A nanobody at the surface of dUTP diphosphatase

The target, dUTP diphosphatase, had this sequence: MELKIERTEEAKRINLPLPLYQHEGDAGFDLRSAKQCVIQKGTRQTIPTGIKIAIPSGYFGLVKDRSGLASKHGIHTLAGVIDSGYRGEVAVVLHNFAEEDFTIDVGMRIAQLLIVPVVCVKIKETSLDETSRGADGWGSTGHK

The starting binder, a nanobody of 112 residues, had this one: EVQLVESGGGLVQAGGSLRLSCVASGIAISDLQLAWYRQPPGNERDWVATIEGDLILYADSVKGRFTVSRDNAKNTLYLQMNSLEPEDTATYYCWDANNQIWGQGTLVTVSS

The predicted pose of the binder on its target:
């Protein structure tokens, strides 16, 4: 299976590379920032990645945190579901939960993208079967 | 404990060249994303270049004139600046993106 990617004109001009999986078995590949910016403490930014993608039918794109940015700097992704029909530039919404501003360089890896299988269901309202779990879900396997 | 120390700034005539150095201590630079920034007098810091592994990116204003390199054995990042213009006058900083740490800066003044 191939993922078709197109770089924006800006990404071509600055020679921003195509994304790649860093290690064998990685769940996602890194997304790089196409611009320099500062995310002020407690605020968010929408950051262009310089790529457009054609996700295959039956899949969606899931934008997620890079663990190092989240753990060290309190940088967290917002939104991040990319439908297979989307052809615009991929953008990453980052929120800075830290008490310090966070600087993003051009080319910095700021998030990761997973290509995930998805099932499209028909929605049907009806009475539900009883199960052994019933309505027991919220914290039933962990601390309550 | 991690420190970045820039050097090599000074006064140079327009059209001249300088090489800046950034020596790191407390951390090995080989796998870091590093950058050069510059802050013109009275202005904000501007991105100049990024280096990560073999990837090197330049701002349009310096492309073709500036070259970034590093020497992992000396734990040093370099900025070779050629064909300098008065608009290149700034304090130059090296930057460790992974740890979000700035160097102290080195002043470059380009006279016409």
């Amino acid at each position: 299976m191939e993922l078709k990617i197109e770089r924006t004109e800006e990404a071509k001009r600055i020679n921003l590379p195509l994304p790649l999986y860093q290690h064998e078995g990685d769940a996602g590949f890194d997304l790089r920032s196409a611009k320099q910016c500062v995310i002020q403490k407690g605020t968010r930014q929408t950051i262009p990645t310089g790529i457009k993608i054609a996700i295959p039918s039956g899949y969606f794109g899931l934008v997620k945190d890079r663990s190092g940015l989240a753990s060290k700097h309190g940088i967290h992704t917002l939104a991040g579901v990319i439908d297979s029909g989307y052809r615009g530039e991929v953008a990453v919404v980052l929120h800075n939960f830290a008490e310090e501003d966070f600087t993003i360089d051009v080319g910095m890896r700021i998030a990761q993208l997973l290509i995930v299988p998805v099932v499209c269901v028909k929605i049907k309202e009806t009475s539900l079967d009883e199960t052994s779990r019933g309505a027991d879900g919220w914290g039933s396997t962990g601390h309550k | 404990e991690v420190q970045l120390v820039e050097s090599g700034g000074g006064l140079v005539q327009a059209g001249g060249s300088l090489r800046l150095s950034c020596v790191a201590s407390g951390i090995a630079i080989s796998d870091l994303q590093l950058a050069w920034y510059r802050q013109p007098p009275g202005n904000e810091r501007d991105w100049v270049a990024t280096i990560e592994g073999d990837l090197i990116l330049y701002a349009d204003s310096v492309k073709g004139r500036f070259t970034v390199s590093r020497d992992n054995a000396k734990n040093t990042l370099y900025l070779q600046m050629n064909s300098l213009e008065p608009e290149d006058t700034a304090t130059y900083y090296c930057w460790d993106a992974n740890n979000q740490i700035w160097g102290q800066g080195t002043l470059v003044t380009v006279s016409s």

The site centred on a target strand and loop running from F102 to R109, flanked by R32, Q36, the stretch from R13 to P17, and a patch comprising R66, L69, K72 and H73. Binder residues Q33, Y37 and W95 hydrogen-bonded to the target's D105, while the binder's E52 formed salt bridges with the target's R32 and R109. Numbering is sequential along each chain and follows no antibody scheme.

None of these binders was made or assayed, and every structure and binding effect was computed. Each step mutated the template, meaning the best design up to that point.

The first step combined Q to N at position 33, in CDR1, with T to Y at position 50, in CDR2, and appeared neutral for predicted binding. The shorter N33 gave up the hydrogen bond to the target's D105 and the packing on M108. Y50 traded a hydrogen bond to the target's V106 backbone for packing against D105, G107 and M108. Gains and losses may have cancelled, and the template stayed.

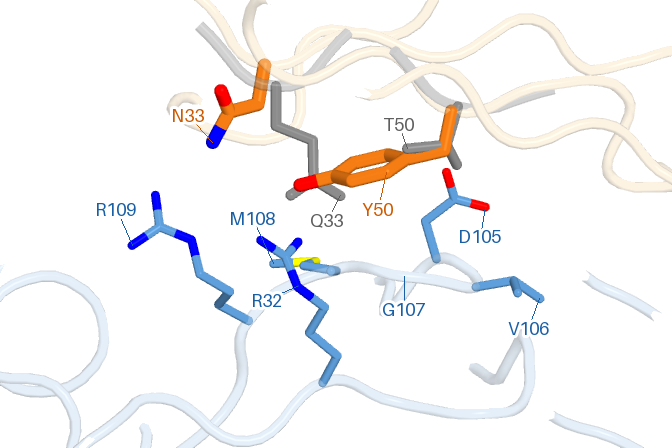
Q to N at position 33 and T to Y at position 50 near target residues D105 to R109, with old side chains gray, new ones orange and target residues blue. The close-ups each come from a single predicted structure, whose polar contacts are dashed; the text follows the consensus of the predictions, so the two can differ.

The mutations A to P at position 35, L to Q at 57 and A to P at 97 probably impaired binding severely, since the model found no reliable bound arrangement. In the template, the binder's L57 had rested on the target's V106, and its A97 on M108. Proline restricts the backbone and glutamine is polar, so any of the mutations could have been responsible.

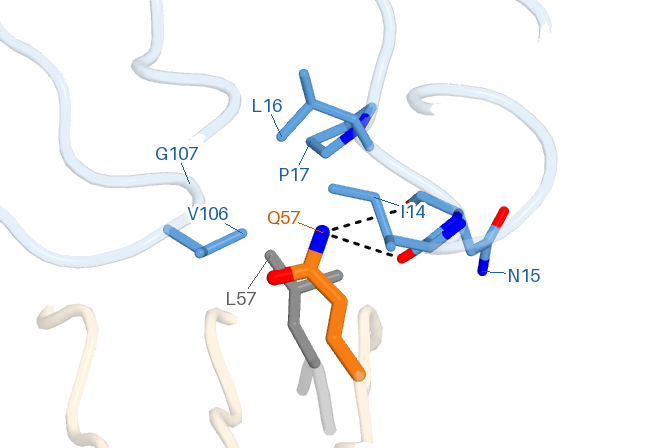
L to Q at position 57, with target residues I14 to P17 and V106.

Together, L to T at position 55, A to I at 97 and N to Y at 99 pushed predicted binding far downward. The complex could not be modelled with confidence, leaving no new contacts to examine. Threonine may have been a poor substitute for leucine against the target's P17, or the larger CDR3 side chains may have crowded the interface.

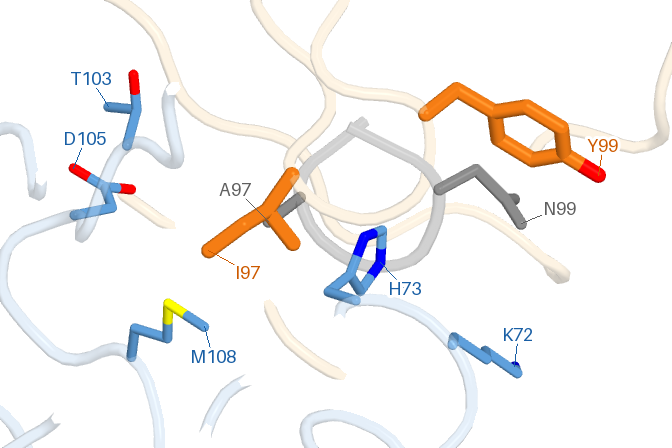
A to I at position 97 and N to Y at 99, with target residues K72, H73, D105 and M108.

When the binder took on E to D at position 52 and A to S at 97, its modelled engagement with the target was enhanced. D52 kept the salt bridges to the target's R32 and R109 on a shorter, less flexible side chain. S97 still lay against the target's M108 and added a hydrogen bond to D105, while the binder's Q33 reached the R109 backbone. The credit could not be divided, and both mutations entered the template.

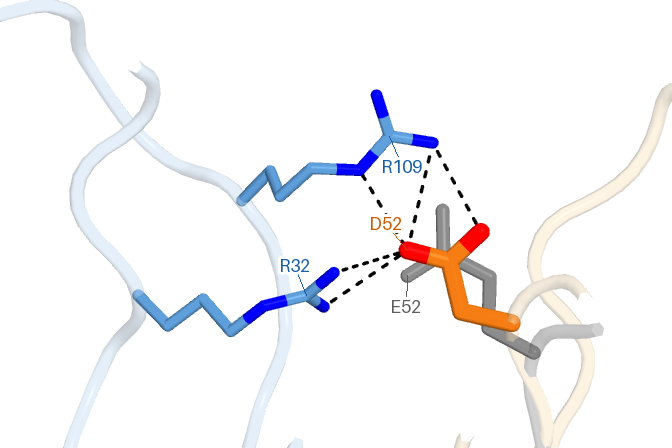
E to D at position 52, with target residues R32 and R109.

In the computation, W to H at position 95, in CDR3, appeared to boost binding. Like tryptophan, histidine packed on the target's T103 and hydrogen-bonded to D105. Elsewhere, the binder's A35 settled against D105 and the backbones of its R45 and W47 bonded to the target's Q36, although Q33 lost its bond to R109. A more polar side chain may have suited a position so near a carboxylate. H95 was carried forward.

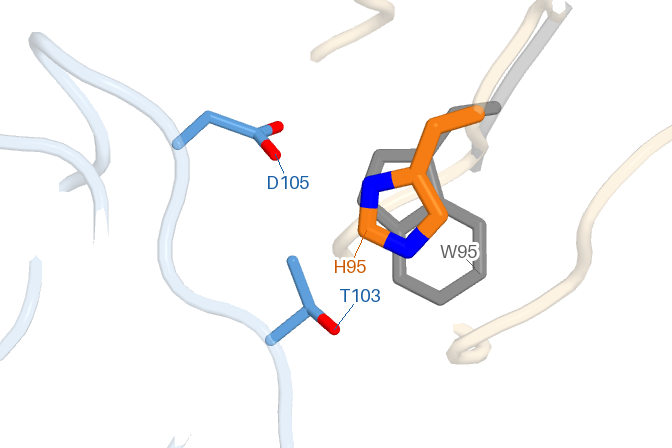
W to H at position 95, with target residues T103 and D105.

D to S at position 52 probably weakened binding, according to the model. Aspartate had paired with the target's R32 and R109, whereas the uncharged serine only grazed R32. This lone mutation suggested that the arginines needed a negative partner, and D52 stayed.

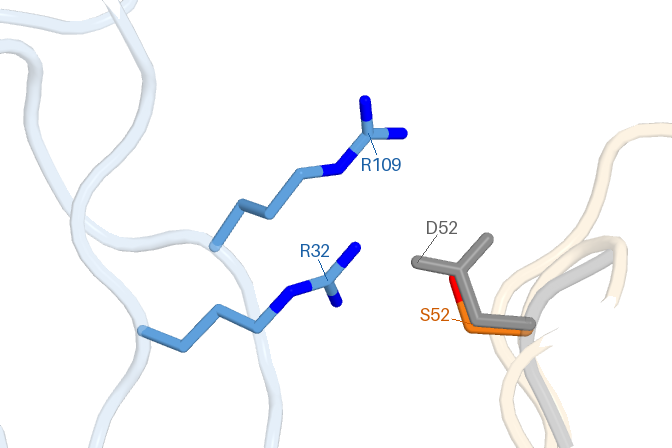
D to S at position 52, with target residues R32 and R109.

The combination of L to W at position 55, S to K at 97 and Q to Y at 100 sent predicted binding steeply downward. No dependable complex emerged. The binder's L55 had lain on the target's P17 and R32, its S97 on M108, and its Q100 on H73, F102 and T103. Every replacement was larger, so crowding was plausible but unconfirmed.

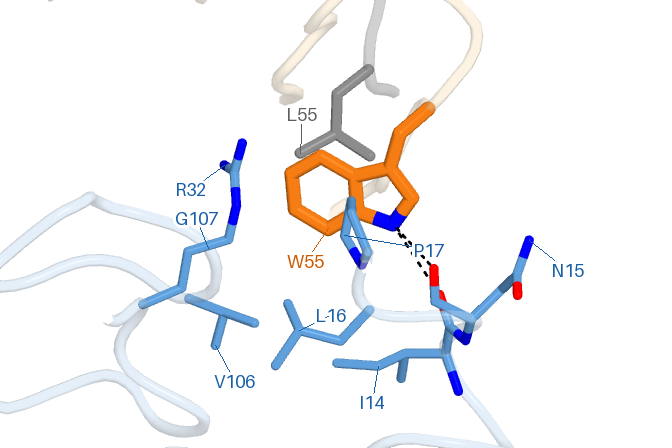
L to W at position 55, with target residues I14 to P17, R32 and V106.

With L to H at position 57, in CDR2, the binder's engagement was expected to be impaired. Leucine had spanned the target's L16 and V106. Histidine held on to L16 and gained a hydrogen bond to the N15 backbone, but left V106. The new bond apparently did not repay the lost hydrophobic contact, and L57 was retained.

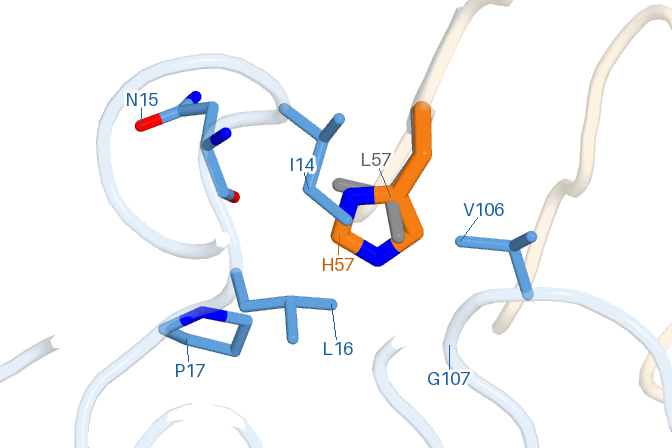
L to H at position 57, with target residues N15, L16 and V106.

T to S at position 50, together with D to T at 52, appeared to compromise predicted binding. S50 preserved the hydrogen bond to the target's V106 backbone, but T52 made only glancing contact with R32 and R109. The missing salt bridges were the likelier cause, in agreement with the earlier result for serine at 52.

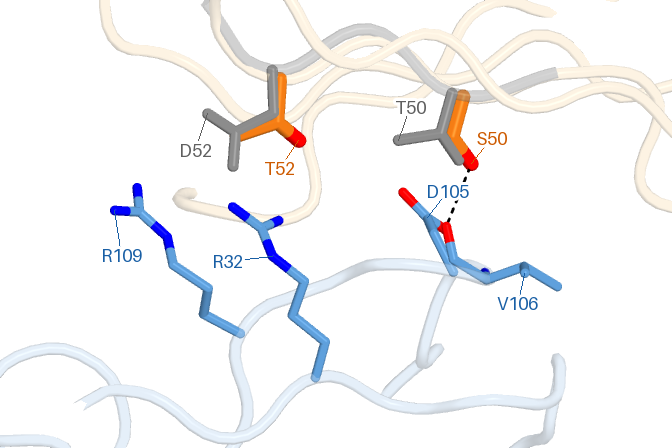
T to S at position 50 and D to T at 52, with target residues R32, V106 and R109.

D to S at position 52, H to T at 95 and Q to I at 100 probably did great harm to binding, as the model could not place the binder reliably. Serine at 52 had already been unfavorable alone. In addition, threonine may have been too short to reach the target's D105, and isoleucine lacked the amide with which glutamine could bond to the target's T103 backbone.

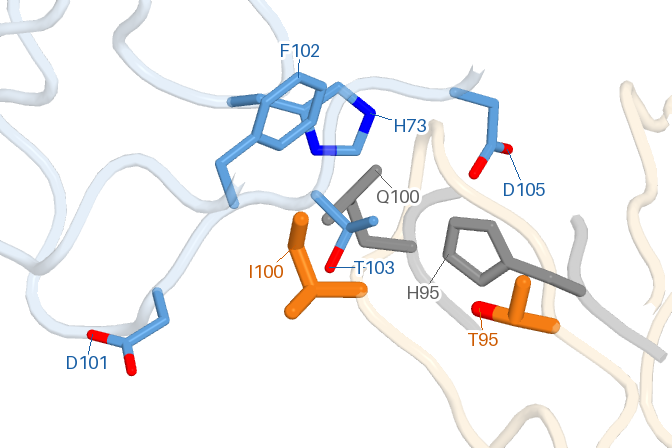
H to T at position 95 and Q to I at 100, with target residues H73, F102, T103 and D105.

Introducing T to I at position 50, S to T at 97 and N to I at 99 drove computed binding far downward. I50 packed on the target's D105 and V106 but lost the hydrogen bond to the V106 backbone, as tyrosine had without a net penalty. T97 bonded to the target's D105 and lay on M108, while I99, like the asparagine before it, scarcely met the target. These contacts did not explain so large a fall.

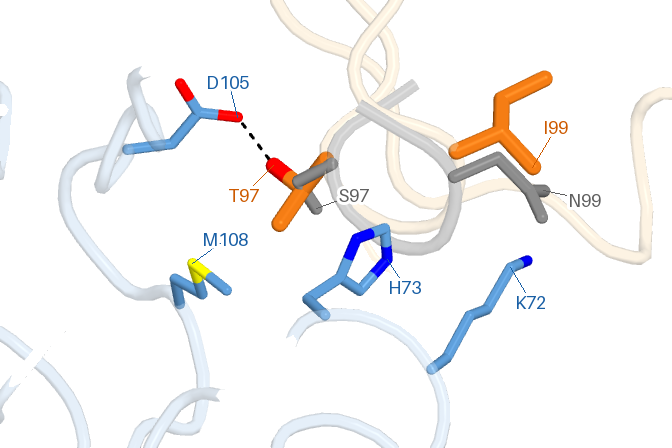
S to T at position 97 and N to I at 99, with target residues K72, H73, D105 and M108.

Once the binder carried L to M at position 55, S to D at 97 and Q to E at 100, its predicted engagement was severely impaired. M55 kept leucine's contacts and also touched the target's G107. E100 added a hydrogen bond to the target's T103 but left H73. D97 brought a negative charge close to the target's D105, and this repulsion was the most evident liability, though it was not tested alone.

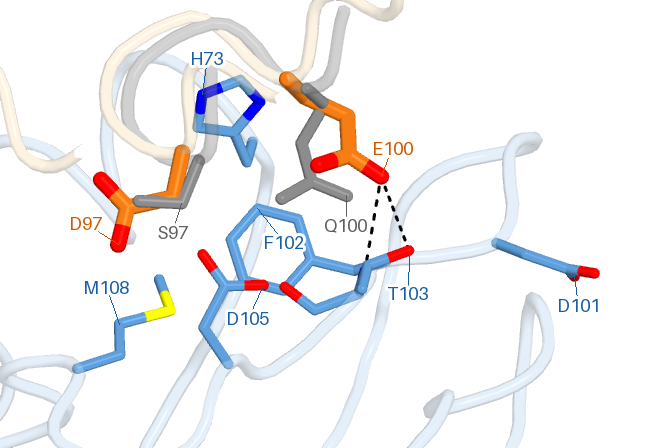
S to D at position 97 and Q to E at 100, with target residues H73, F102, T103, D105 and M108.

In the model, L to E at position 57 with N to Y at 98 appeared to compromise binding greatly. Y98 kept the backbone hydrogen bond to the target's H73 and added packing on G68, L69 and K72. E57, however, made little contact and gave up leucine's packing on the target's L16 and V106. That echoed the histidine result at 57, although the tyrosine may have shared the blame.

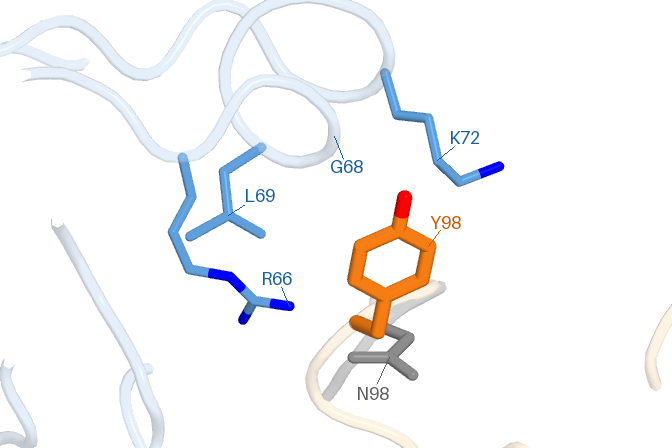
N to Y at position 98, with target residues R66, G68, L69 and K72.

The mutations H to R at position 95, N to D at 98 and N to D at 99 probably improved binding, as modelled. R95 turned the hydrogen bond with the target's D105 into a salt bridge and also bonded to the T103 backbone. D98 kept its backbone bond to the target's H73, paired with R66 and packed on L69. D99 formed a salt bridge with the target's K72, which asparagine had only brushed. Charge complementarity plausibly outweighed the loss of the framework's backbone bonds to the target's Q36, and all three mutations joined the template.

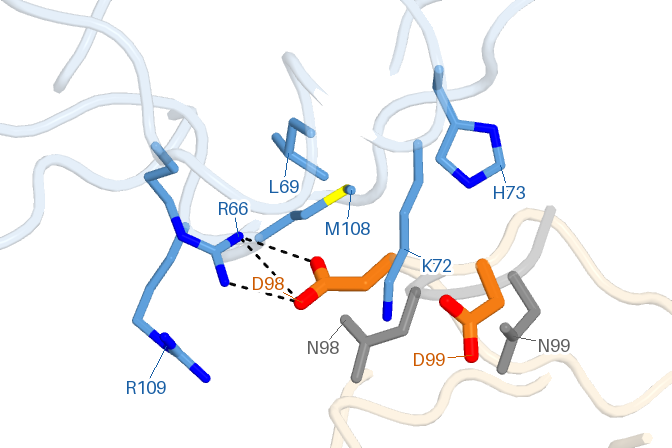
N to D at positions 98 and 99, with target residues R66, L69, K72 and H73.

D to W at position 98 pushed predicted binding downward. Tryptophan spread over the target's G68, L69 and K72 and retained the backbone bond to H73, but the salt bridge with R66 was gone. Charge pairing seemed to be worth more here than broader packing, and D98 remained.

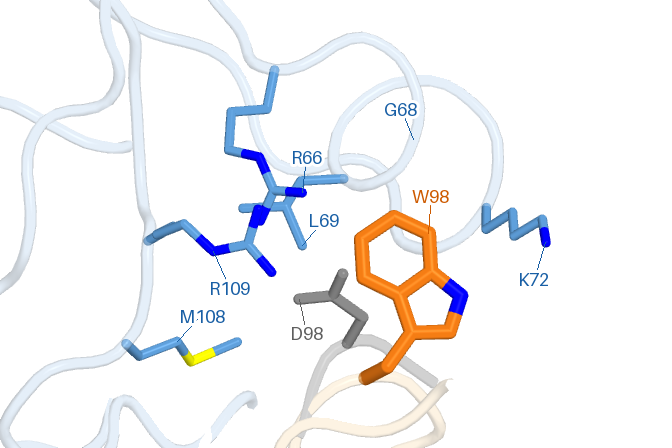
D to W at position 98, with target residues R66, G68, L69 and K72.

When the binder took on Q to N at position 33, L to W at 55 and S to H at 97, its expected engagement was greatly impaired. N33 exchanged its hold on the target's R109 for packing on M108, and W55 added a contact with G107. H97 pressed against the target's F102, I104, D105 and M108 but lacked serine's hydrogen bond to D105, and the binder's R95 lost its bond to the T103 backbone. Added bulk may have disturbed the polar network, though no single mutation could be blamed.

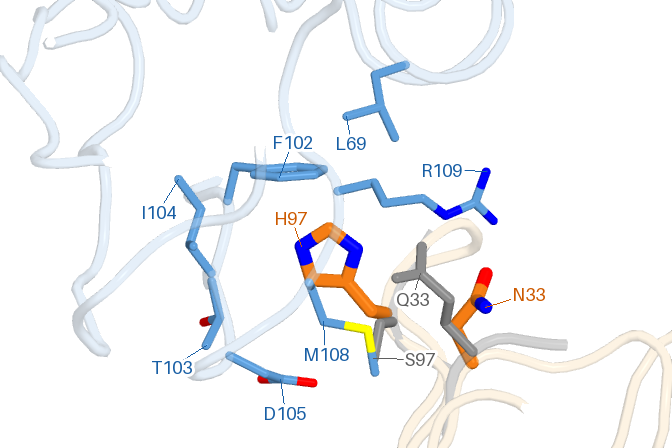
Q to N at position 33 and S to H at 97, with target residues F102, I104, D105, M108 and R109.

The best design overall carried D52, R95, S97, D98 and D99. Its interface was modelled with confidence, and its predicted binding was far better than that of the starting binder.

Its sequence was: EVQLVESGGGLVQAGGSLRLSCVASGIAISDLQLAWYRQPPGNERDWVATIDGDLILYADSVKGRFTVSRDNAKNTLYLQMNSLEPEDTATYYCRDSDDQIWGQGTLVTVSS

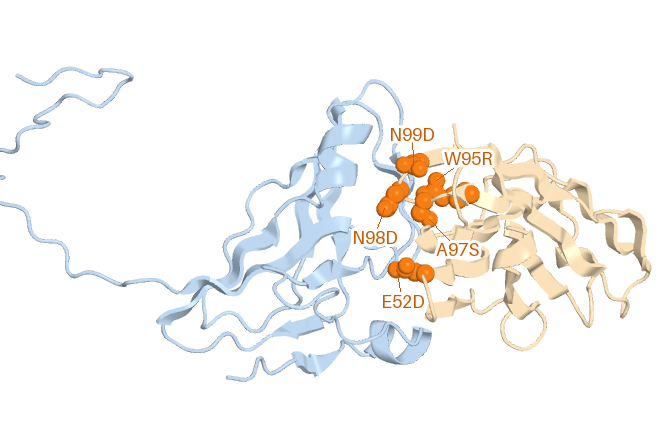
The whole final complex, with the target pale blue, the binder pale orange and side chains that differ from the start as orange spheres.

The predictions favored a binder that answered the target's charges position by position. The best supported choices were an acidic residue at binder position 52, facing the target's R32 and R109, and aspartate at 98, facing R66, since single mutations away from either were unfavorable. Aspartate at 99, facing the target's K72, and arginine at 95, facing D105, fitted the same pattern but were tested only in combination. The target's D105 was also served by hydrogen bonds from the binder's Y37 and a small serine at 97.

Around these polar contacts, the predictions favored leucine at binder position 57, against the target's V106. The binder's L55 on the target's P17, and its Q100 along H73, F102 and T103, were never bettered, though neither was mutated alone. The features to avoid were a neutral residue at 52, a polar one at 57, an aromatic ring in place of the charge at 98 and, less certainly, bulk or negative charge at 97.